A nanobody against 4a-hydroxytetrahydrobiopterin dehydratase

We begin with a nanobody of 124 residues, modelled with its CDR2 and CDR3 loops against a largely helical face of 4a-hydroxytetrahydrobiopterin dehydratase from a Deltaproteobacteria bacterium.

Here is the target: MQKTSDIDAMTTLTVSRDGLTREELAHELQLLGKRWSVVSGELRLELLGTMAKTGMVAAFAGALAEEINHHPRILLEYAGLRLMVHTQDATTVTVMDLVYAARLEQWLRSNTWPEKR

And here is the starting nanobody: QVQLVESGGGSVQAGGSLRLSCAASGSISSIKAMAWFRQAPGKGREGVAVILLGTFYADAVKGRFTISQDNAKNTLYLQMNSLKPEDTAMYYCAAAGKFSVLNVNGDPSAYDYWGQGTQVTVSS

The predicted pose of the binder on its target:
């Protein structure tokens, strides 16, 4: 007799690569905060600051990417940092993208990131 | 539509270990995230560990607590090692039927289903 575990799916991984509806995404972006936006189907973070400070953000972002196995593109420039995260083969922002962003935003808030140029 | 029942609480001396269990039943295929919360006397509920695409821990328990699940038994676990008196609290199992950024932050408002709690008491 077959186990029911395969159909029970009591696992957080049932919510992984699926995209959100437009309304769901707008709501989650509001919760995430003003430094996040969606551009061309990608979740984007923009930070202004000295390269020393934005470099620390990039280091944490890299460590986080390895921790949760979801990797952004990061552009570190004189004027600031731009980070883009998306899920391969997805046409919109996914739960995976939002989990990454939420963890990074949580770290940013804990480190009192308010820098303006 | 989802029922959660915690067990495994009790009294233990500092440095000891406990394993909490949370049995889930009902519409369990609808669960998107699960978490352990705790509430010490005079304090609000605080997130301890979350399982959602990965595992996330409160700073106070990192390296000492491990959240895991057994899909065959529809059970969530919290392995608690190197226990300290400040870990004394009522521990709650919680589940969410809908994803939110607030699940990741361990915000109790993002969880729809709650168990009755199991008491953990750590004596010095």
């Amino acid at each position: 007799m077959q186990k029911t575990s395969d159909i029970d799916a009591m696992t957080t991984l049932t919510v992984s690569r699926d995209g959100l509806t437009r309304e769901e995404l707008a709501h989650e972006l509001q919760l995430l905060g003003k430094r996040w936006s969606v551009v061309s189907g990608e979740l984007r973070l923009e930070l202004l600051g000295t390269m020393a400070k934005t470099g620390m953000v990039a280091a944490f972002a890299g460590a986080l990417a390895e921790e949760i196995n979801h990797h952004p593109r990061i552009l570190l420039e004189y004027a600031g940092l731009r980070l883009m995260v998306h899920t391969q083969d997805a046409t919109t922002v996914t739960v995976m993208d939002l989990v990454y962003a939420a963890r990074l935003e949580q770290w940013l808030r804990s480190n009192t990131w308010p820098e303006k140029r | 539509q989802v029922q959660l029942v915690e067990s495994g609480g009790g009294s233990v001396q500092a440095g000891g270990s406990l394993r909490l269990s949370c049995a889930a039943s009902g519409s369990i295929s609808s669960i998107k995230a699960m978490a352990w919360f705790r509430q010490a006397p005079g304090k609000g509920r605080e997130g301890v560990a979350v399982i959602l695409l990965g595992t996330f821990y409160a700073d106070a328990v990192k390296g000492r607590f491990t959240i895991s699940q057994d899909n065959a038994k529809n059970t969530l676990y919290l392995q608690m090692n190197s226990l300290k008196p400040e870990d004394t609290a009522m521990y709650y199992c919680a589940a969410a039927g809908k994803f939110s950024v607030l699940n990741v932050n361990g915000d109790p408002s993002a969880y729809d289903y709650w168990g009755q709690g199991t008491q953990v008491t750590v004596s010095s």

Every structure and every verdict on binding here is computed, and none is measured. Numbering runs sequentially along each chain, with no antibody scheme.

From CDR2, I51 and L52 rest on target T12, while L52, L53 and F56 gather around target V99. L53 also meets target V95 and M96, and F56 meets target R103. From CDR3, F99 covers target V95, L98 and V99, and V104 covers target V99, A102 and R103. Between them, V101 hydrogen-bonds through its backbone to target E28, and L102 leans on target L31. Framework Q69 bonds to the backbone of target M10. Each design is made from the best so far, which we call the parent.

1. With L52→F and L53→H, the design comes out behind in the prediction. The two leucines cover target T12, V95, M96 and V99 in the parent. Now the binder sits differently: F52 only grazes target E28 and V95, while H53 lies against target L20 and V95 and makes a backbone-to-backbone hydrogen bond with S16. That bond apparently does not make up for both residues leaving target V99.

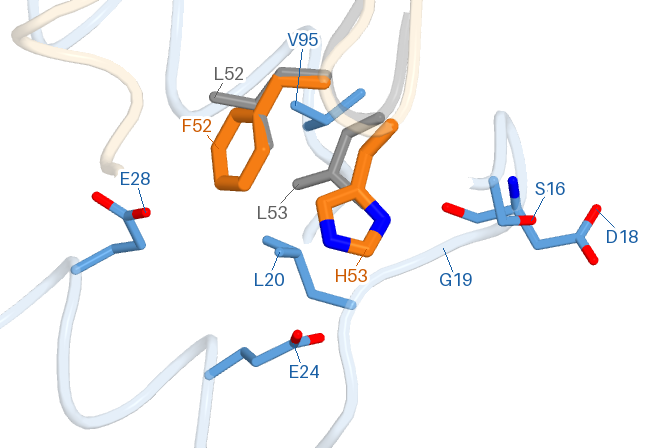
L52→F and L53→H near target S16, L20, E28 and V95, with the old binder laid onto the new pose, old side chains gray, new ones orange and target residues blue. In every panel, a dashed line is a polar contact in that particular model; only those that persist from model to model count as bonds in the text.

2. L52→M with F99→L is predicted to bind more weakly. Both original residues touch target V99, and after the change the binder cannot be placed reliably. The replacements are still hydrophobic, so shape may matter here as well as greasiness.

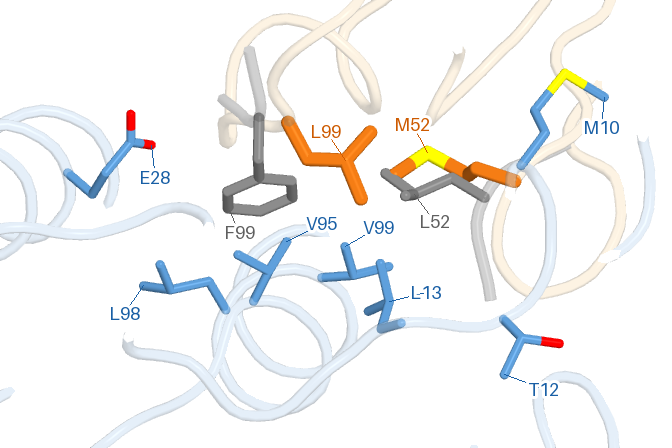
L52→M and F99→L, with target T12, V95, L98 and V99.

3. I28→T, T55→W and F99→P together give a large predicted loss. In the parent, I28 has no lasting contact, T55 brushes target E67 and R103, and F99 covers the patch around target V95. No dependable pose emerges. Proline could distort CDR3, or tryptophan could crowd CDR2, and we cannot separate the two.

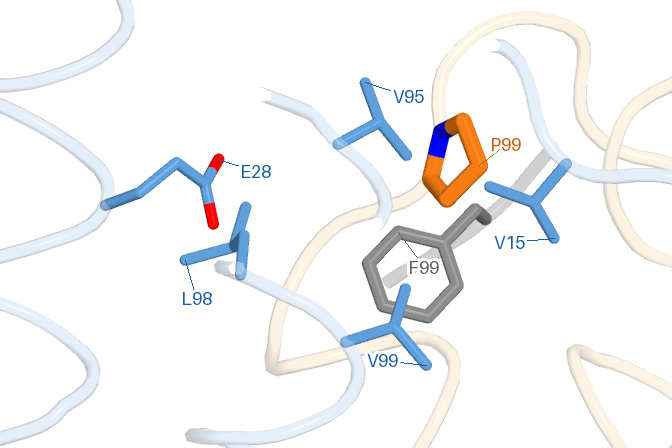
F99→P, with target V95, L98 and V99.

4. Next come L53→K and V104→W, predicted to diminish binding greatly. Both parent side chains lie on target V99, and the model finds no convincing placement for their replacements. Lysine would bring a charge onto a nonpolar patch, and tryptophan may be too large for the space by target A102 and R103.

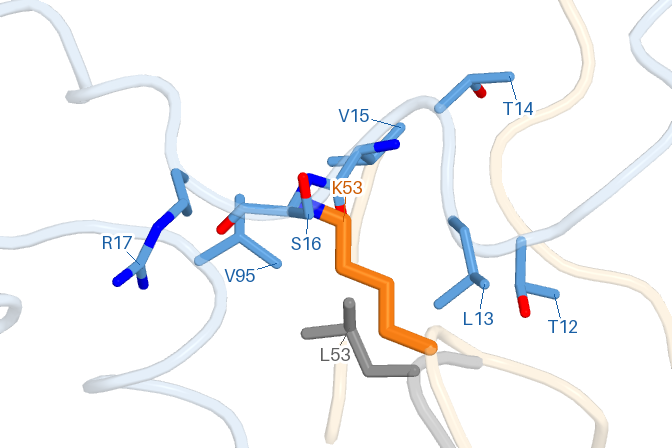
L53→K laid onto the earlier pose, near target T12 through R17 and V95.

5. The combination of A33→L, F56→E and F99→A falls far behind in the prediction. Binder A33 has no regular partner, but the two phenylalanines between them cover target V95, L98, V99 and R103. The new arrangement is uncertain. Removing both rings plausibly strips away too much hydrophobic surface.

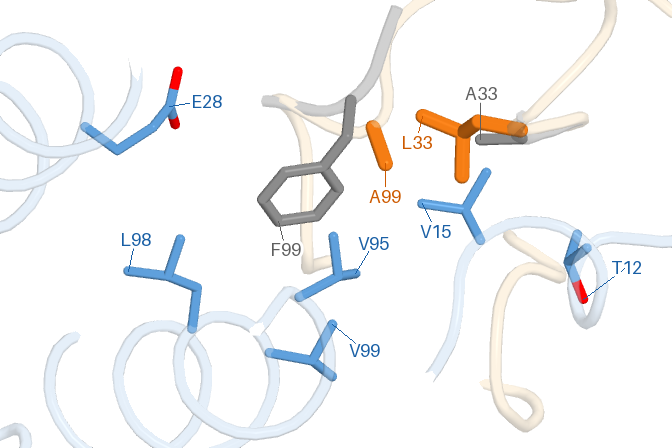
F99→A and A33→L laid onto the earlier pose, with target T12, V95, L98 and V99.

6. S29→T with L102→F is predicted to be very harmful. Binder S29 makes no consistent contact, L102 rests on target L31, and the variant has no trustworthy pose. A rigid ring may fit against that leucine less well than a branched chain does, though the CDR1 substitution could contribute.

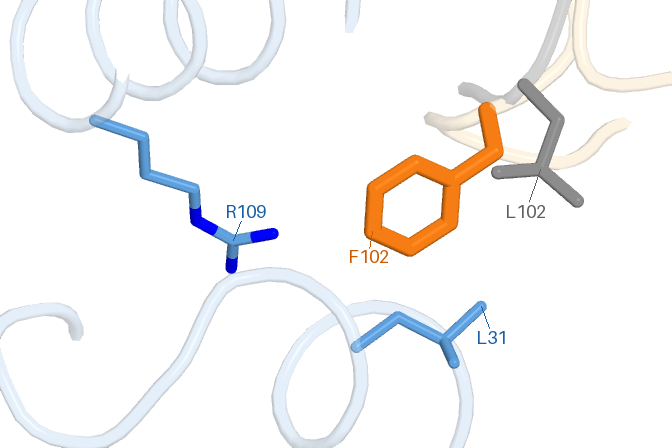
L102→F, with target L31 and R109.

7. Now take I28→T, F99→V and N105→Y, which are predicted to boost binding. Where N105 only skims target A102 and Q106, Y105 lies against both and reaches R109. An aromatic ring suits the long stems of glutamine and arginine, so this is a plausible source of the gain, though it is not tested alone. Binder position 28 stays out of contact, and binder V99 keeps only target V95 from the phenylalanine's patch. The pose shifts, taking F56 off target V99 and V101 off target L98. All three substitutions carry forward into the new parent.

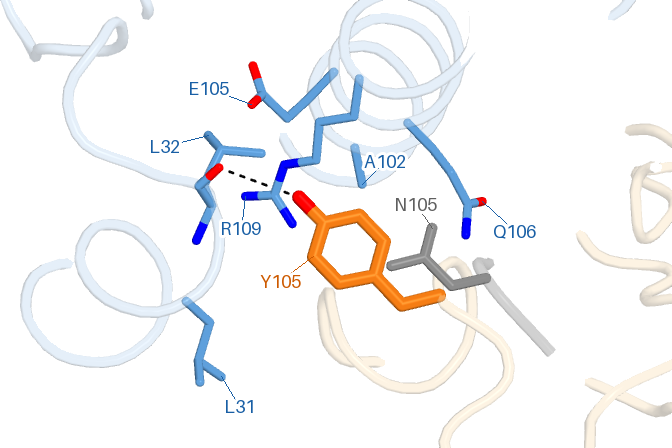
N105→Y, with target A102, E105, Q106 and R109.

8. L53→G and G54→L swap two neighbours, and the predicted loss is large. In this parent, L53 sits on target M96 and V99, and G54 just reaches target I68. The swap leaves the binder's position unresolved. A leucine one step along apparently cannot do the same job, and the loop may also need glycine's flexibility at 54.

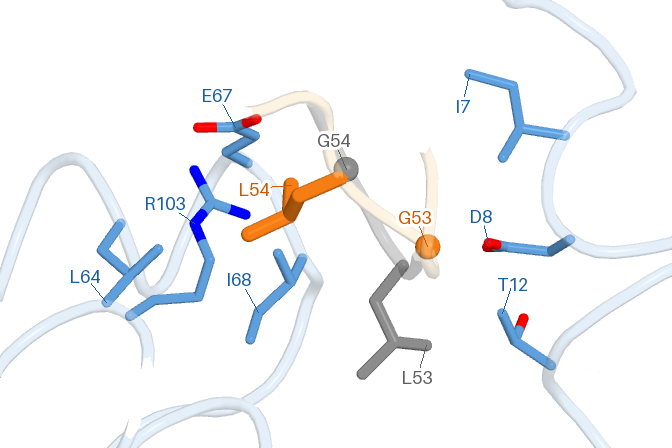
L53→G and G54→L laid onto the earlier pose, near target L64, E67, I68 and R103.

9. A design carrying L53→G, T55→W and V99→P is predicted to bind much more weakly. It gives up the leucine on target M96 and V99 and the valine on target V95, and adds bulk near target E67 and R103. With no reliable structure to inspect, any of the three could be responsible.

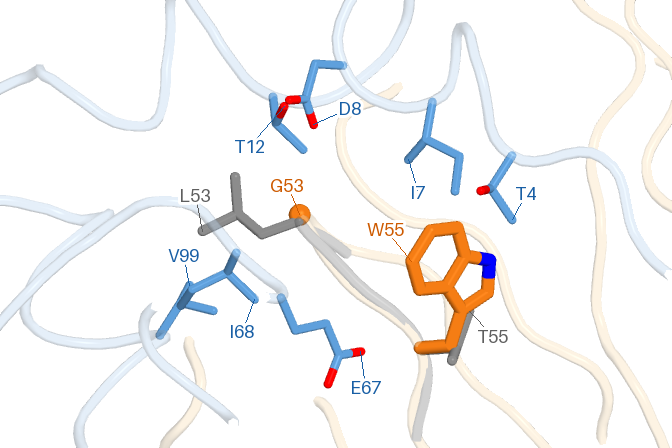
L53→G and T55→W laid onto the earlier pose, near target E67, I68 and V99.

10. For L53→Y, Y57→L and S100→A, the prediction is a steep loss. In the parent, L53 covers target M96 and V99, Y57 has no stable contact, and S100 lightly touches target E28. The variant cannot be docked with confidence. Tyrosine may be too long and polar for the leucine's place, while changing Y57 could disturb the nanobody itself.

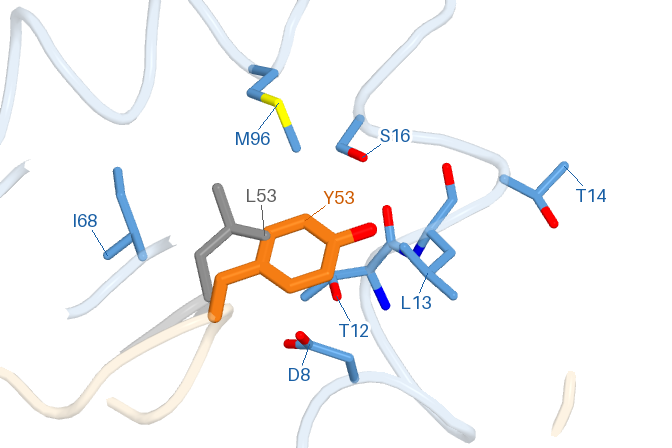
L53→Y laid onto the earlier pose, near target T12, L13, I68 and M96.

11. I51→N with V104→I comes out far behind in the prediction. Binder I51 no longer has a steady partner in this parent, while V104 nestles against target V99, A102 and R103. There is no firm pose, so the contacts leave the result unexplained. Perhaps the site at 104 has no room for another carbon, or asparagine at 51 weakens the support beneath CDR2.

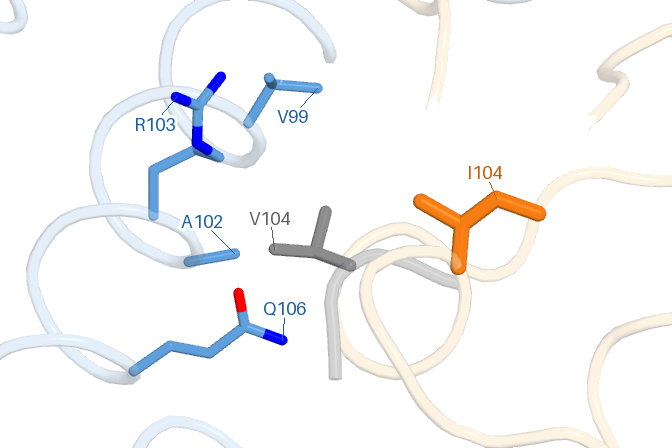
V104→I, with target V99, A102, R103 and Q106.

12. With K98→R and Y105→W, the nanobody is predicted to bind more tightly. Binder position 98 only grazes target E24, before and after. Y105 lies on target A102, Q106 and R109, whereas W105 lies on E105, Q106 and R109 and hydrogen-bonds to the backbone of A102. Binder V101 also regains target L98. Tryptophan offers a broad ring with its own hydrogen-bond donor, which makes it the likelier contributor, although the arginine may help too. Both substitutions are kept, and this becomes the parent.

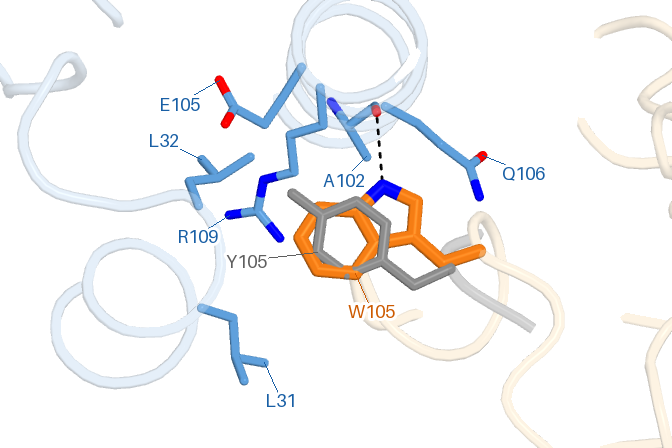
Y105→W, with target A102, E105, Q106 and R109.

13. L53→G, V99→P and W105→Y are predicted to diminish binding sharply. By now L53 touches target V15, I68, M96 and V99, binder V99 holds target V95, and W105 bonds to target A102. No clear placement survives, perhaps because three separate footholds change at once.

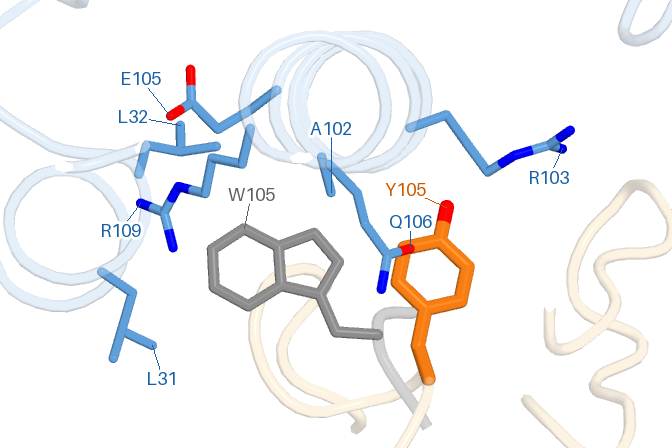
W105→Y laid onto the earlier pose, near target A102, E105, Q106 and R109.

14. V99→P and W105→Y, with L53 left in place, also give a large predicted loss. The residues facing target V95 and A102 are replaced, and the pose is again in doubt. Tyrosine at 105 sits well in an earlier parent, so suspicion falls on proline, which restricts the backbone and lacks an amide hydrogen.

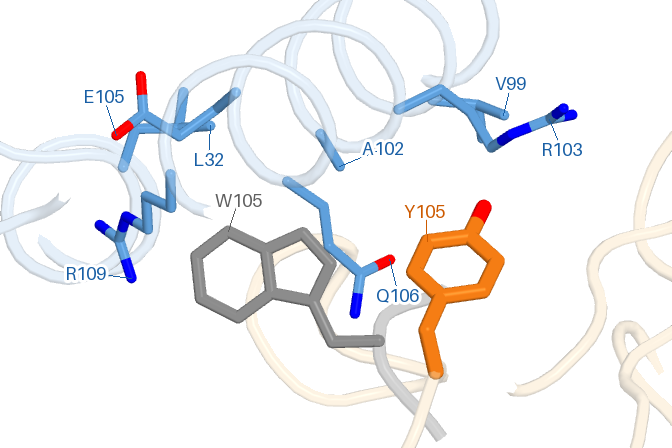
W105→Y laid onto the earlier pose, near target V99, A102, Q106 and R109.

15. Pairing L53→G with W105→Y is predicted to be harmful. Glycine merely brushes target V15 and I68 and gives up M96 and V99. Y105 returns to target A102, Q106 and R109 without the hydrogen bond, the pose shifts, and V101 loses target L98. Thinner packing probably accounts for the loss, which is milder than in design 13, where proline is also present.

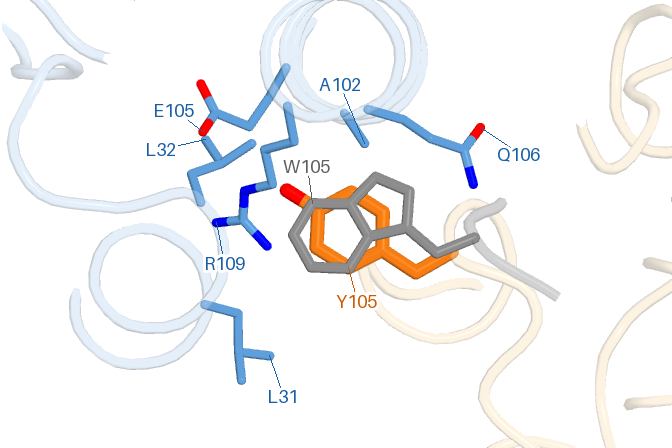
W105→Y, with target L31, L32, A102, Q106 and R109.

16. N103→L with W105→Y comes out behind in the prediction. Neither residue at binder position 103 holds a contact, and tyrosine again lacks the bond to target A102. As the binder shifts, I51 picks up target L13 and V104 slips off target V99. This fits a preference for tryptophan, though the leucine might also alter the loop.

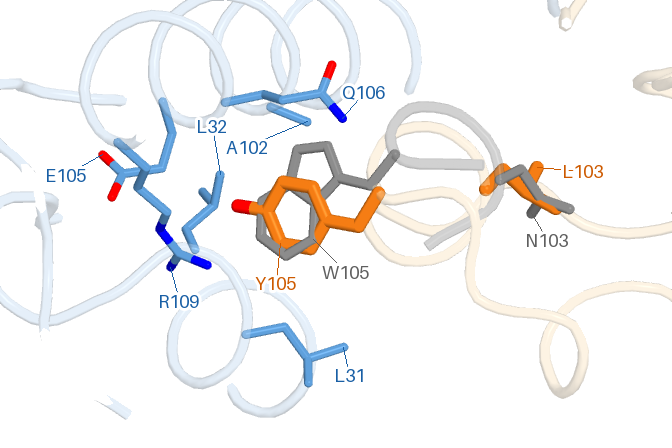
W105→Y and N103→L, with target A102, E105, Q106 and R109.

17. K32→G, F56→E and S100→R are predicted to weaken binding severely. In the parent, K32 skims target L13, F56 lies along target R103, and S100 hydrogen-bonds to target E28. Glutamate near R103 and arginine near E28 look like ready-made salt bridges, yet no credible pose appears. Matching charges may be a poor substitute for a packed ring and a short hydrogen bond, and glycine could loosen CDR1.

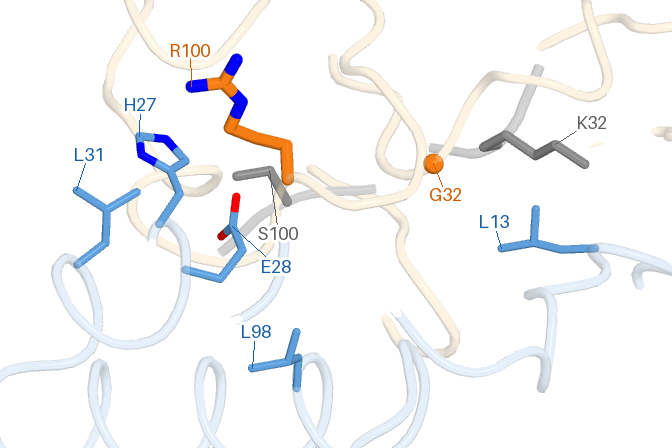
S100→R and K32→G laid onto the earlier pose, near target L13, H27, E28 and L31.

The best overall is design 12, which carries I28→T, K98→R, F99→V and N105→W. It comes out far ahead of the start in the prediction, with moderate confidence in its modelled interface.

Its sequence is: QVQLVESGGGSVQAGGSLRLSCAASGSTSSIKAMAWFRQAPGKGREGVAVILLGTFYADAVKGRFTISQDNAKNTLYLQMNSLKPEDTAMYYCAAAGRVSVLNVWGDPSAYDYWGQGTQVTVSS

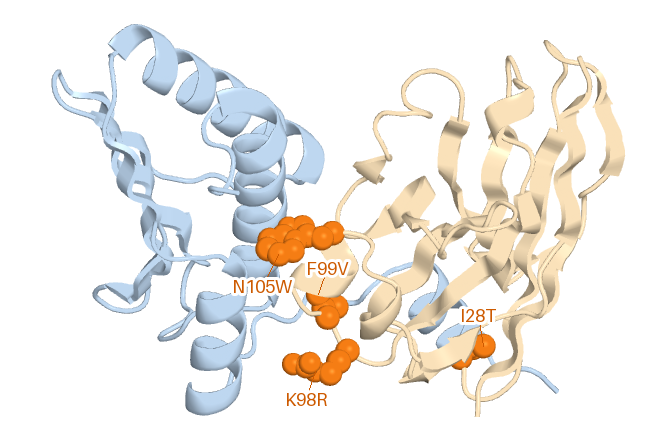
The whole final complex, with the target pale blue, the binder pale orange and the side chains that differ from the start as orange spheres.

So what does this target want? The predictions favor hydrophobic cover around target V99, supplied by binder L52, L53 and V104, with F56 against target R103. Binder V101 and L102 extend that cover to target L31, and at binder position 99 a valine on target V95 appears sufficient. At binder position 105 they favor a large aromatic side chain against target Q106 and R109, most likely tryptophan, which can also bond to the backbone of target A102. Small polar contacts complete the site: binder S100 and the backbone of V101 bond to target E28, and the backbone of T55 bonds to target R103.

What to avoid is less certain, because every substitution comes in company. The predictions go against designs with proline at binder position 99, with glycine, a charge or a ring at 53, with bulkier side chains at 102 or 104, or with charges at 56 and 100. They favor keeping the aliphatic centre intact and adding aromatic surface at its edge.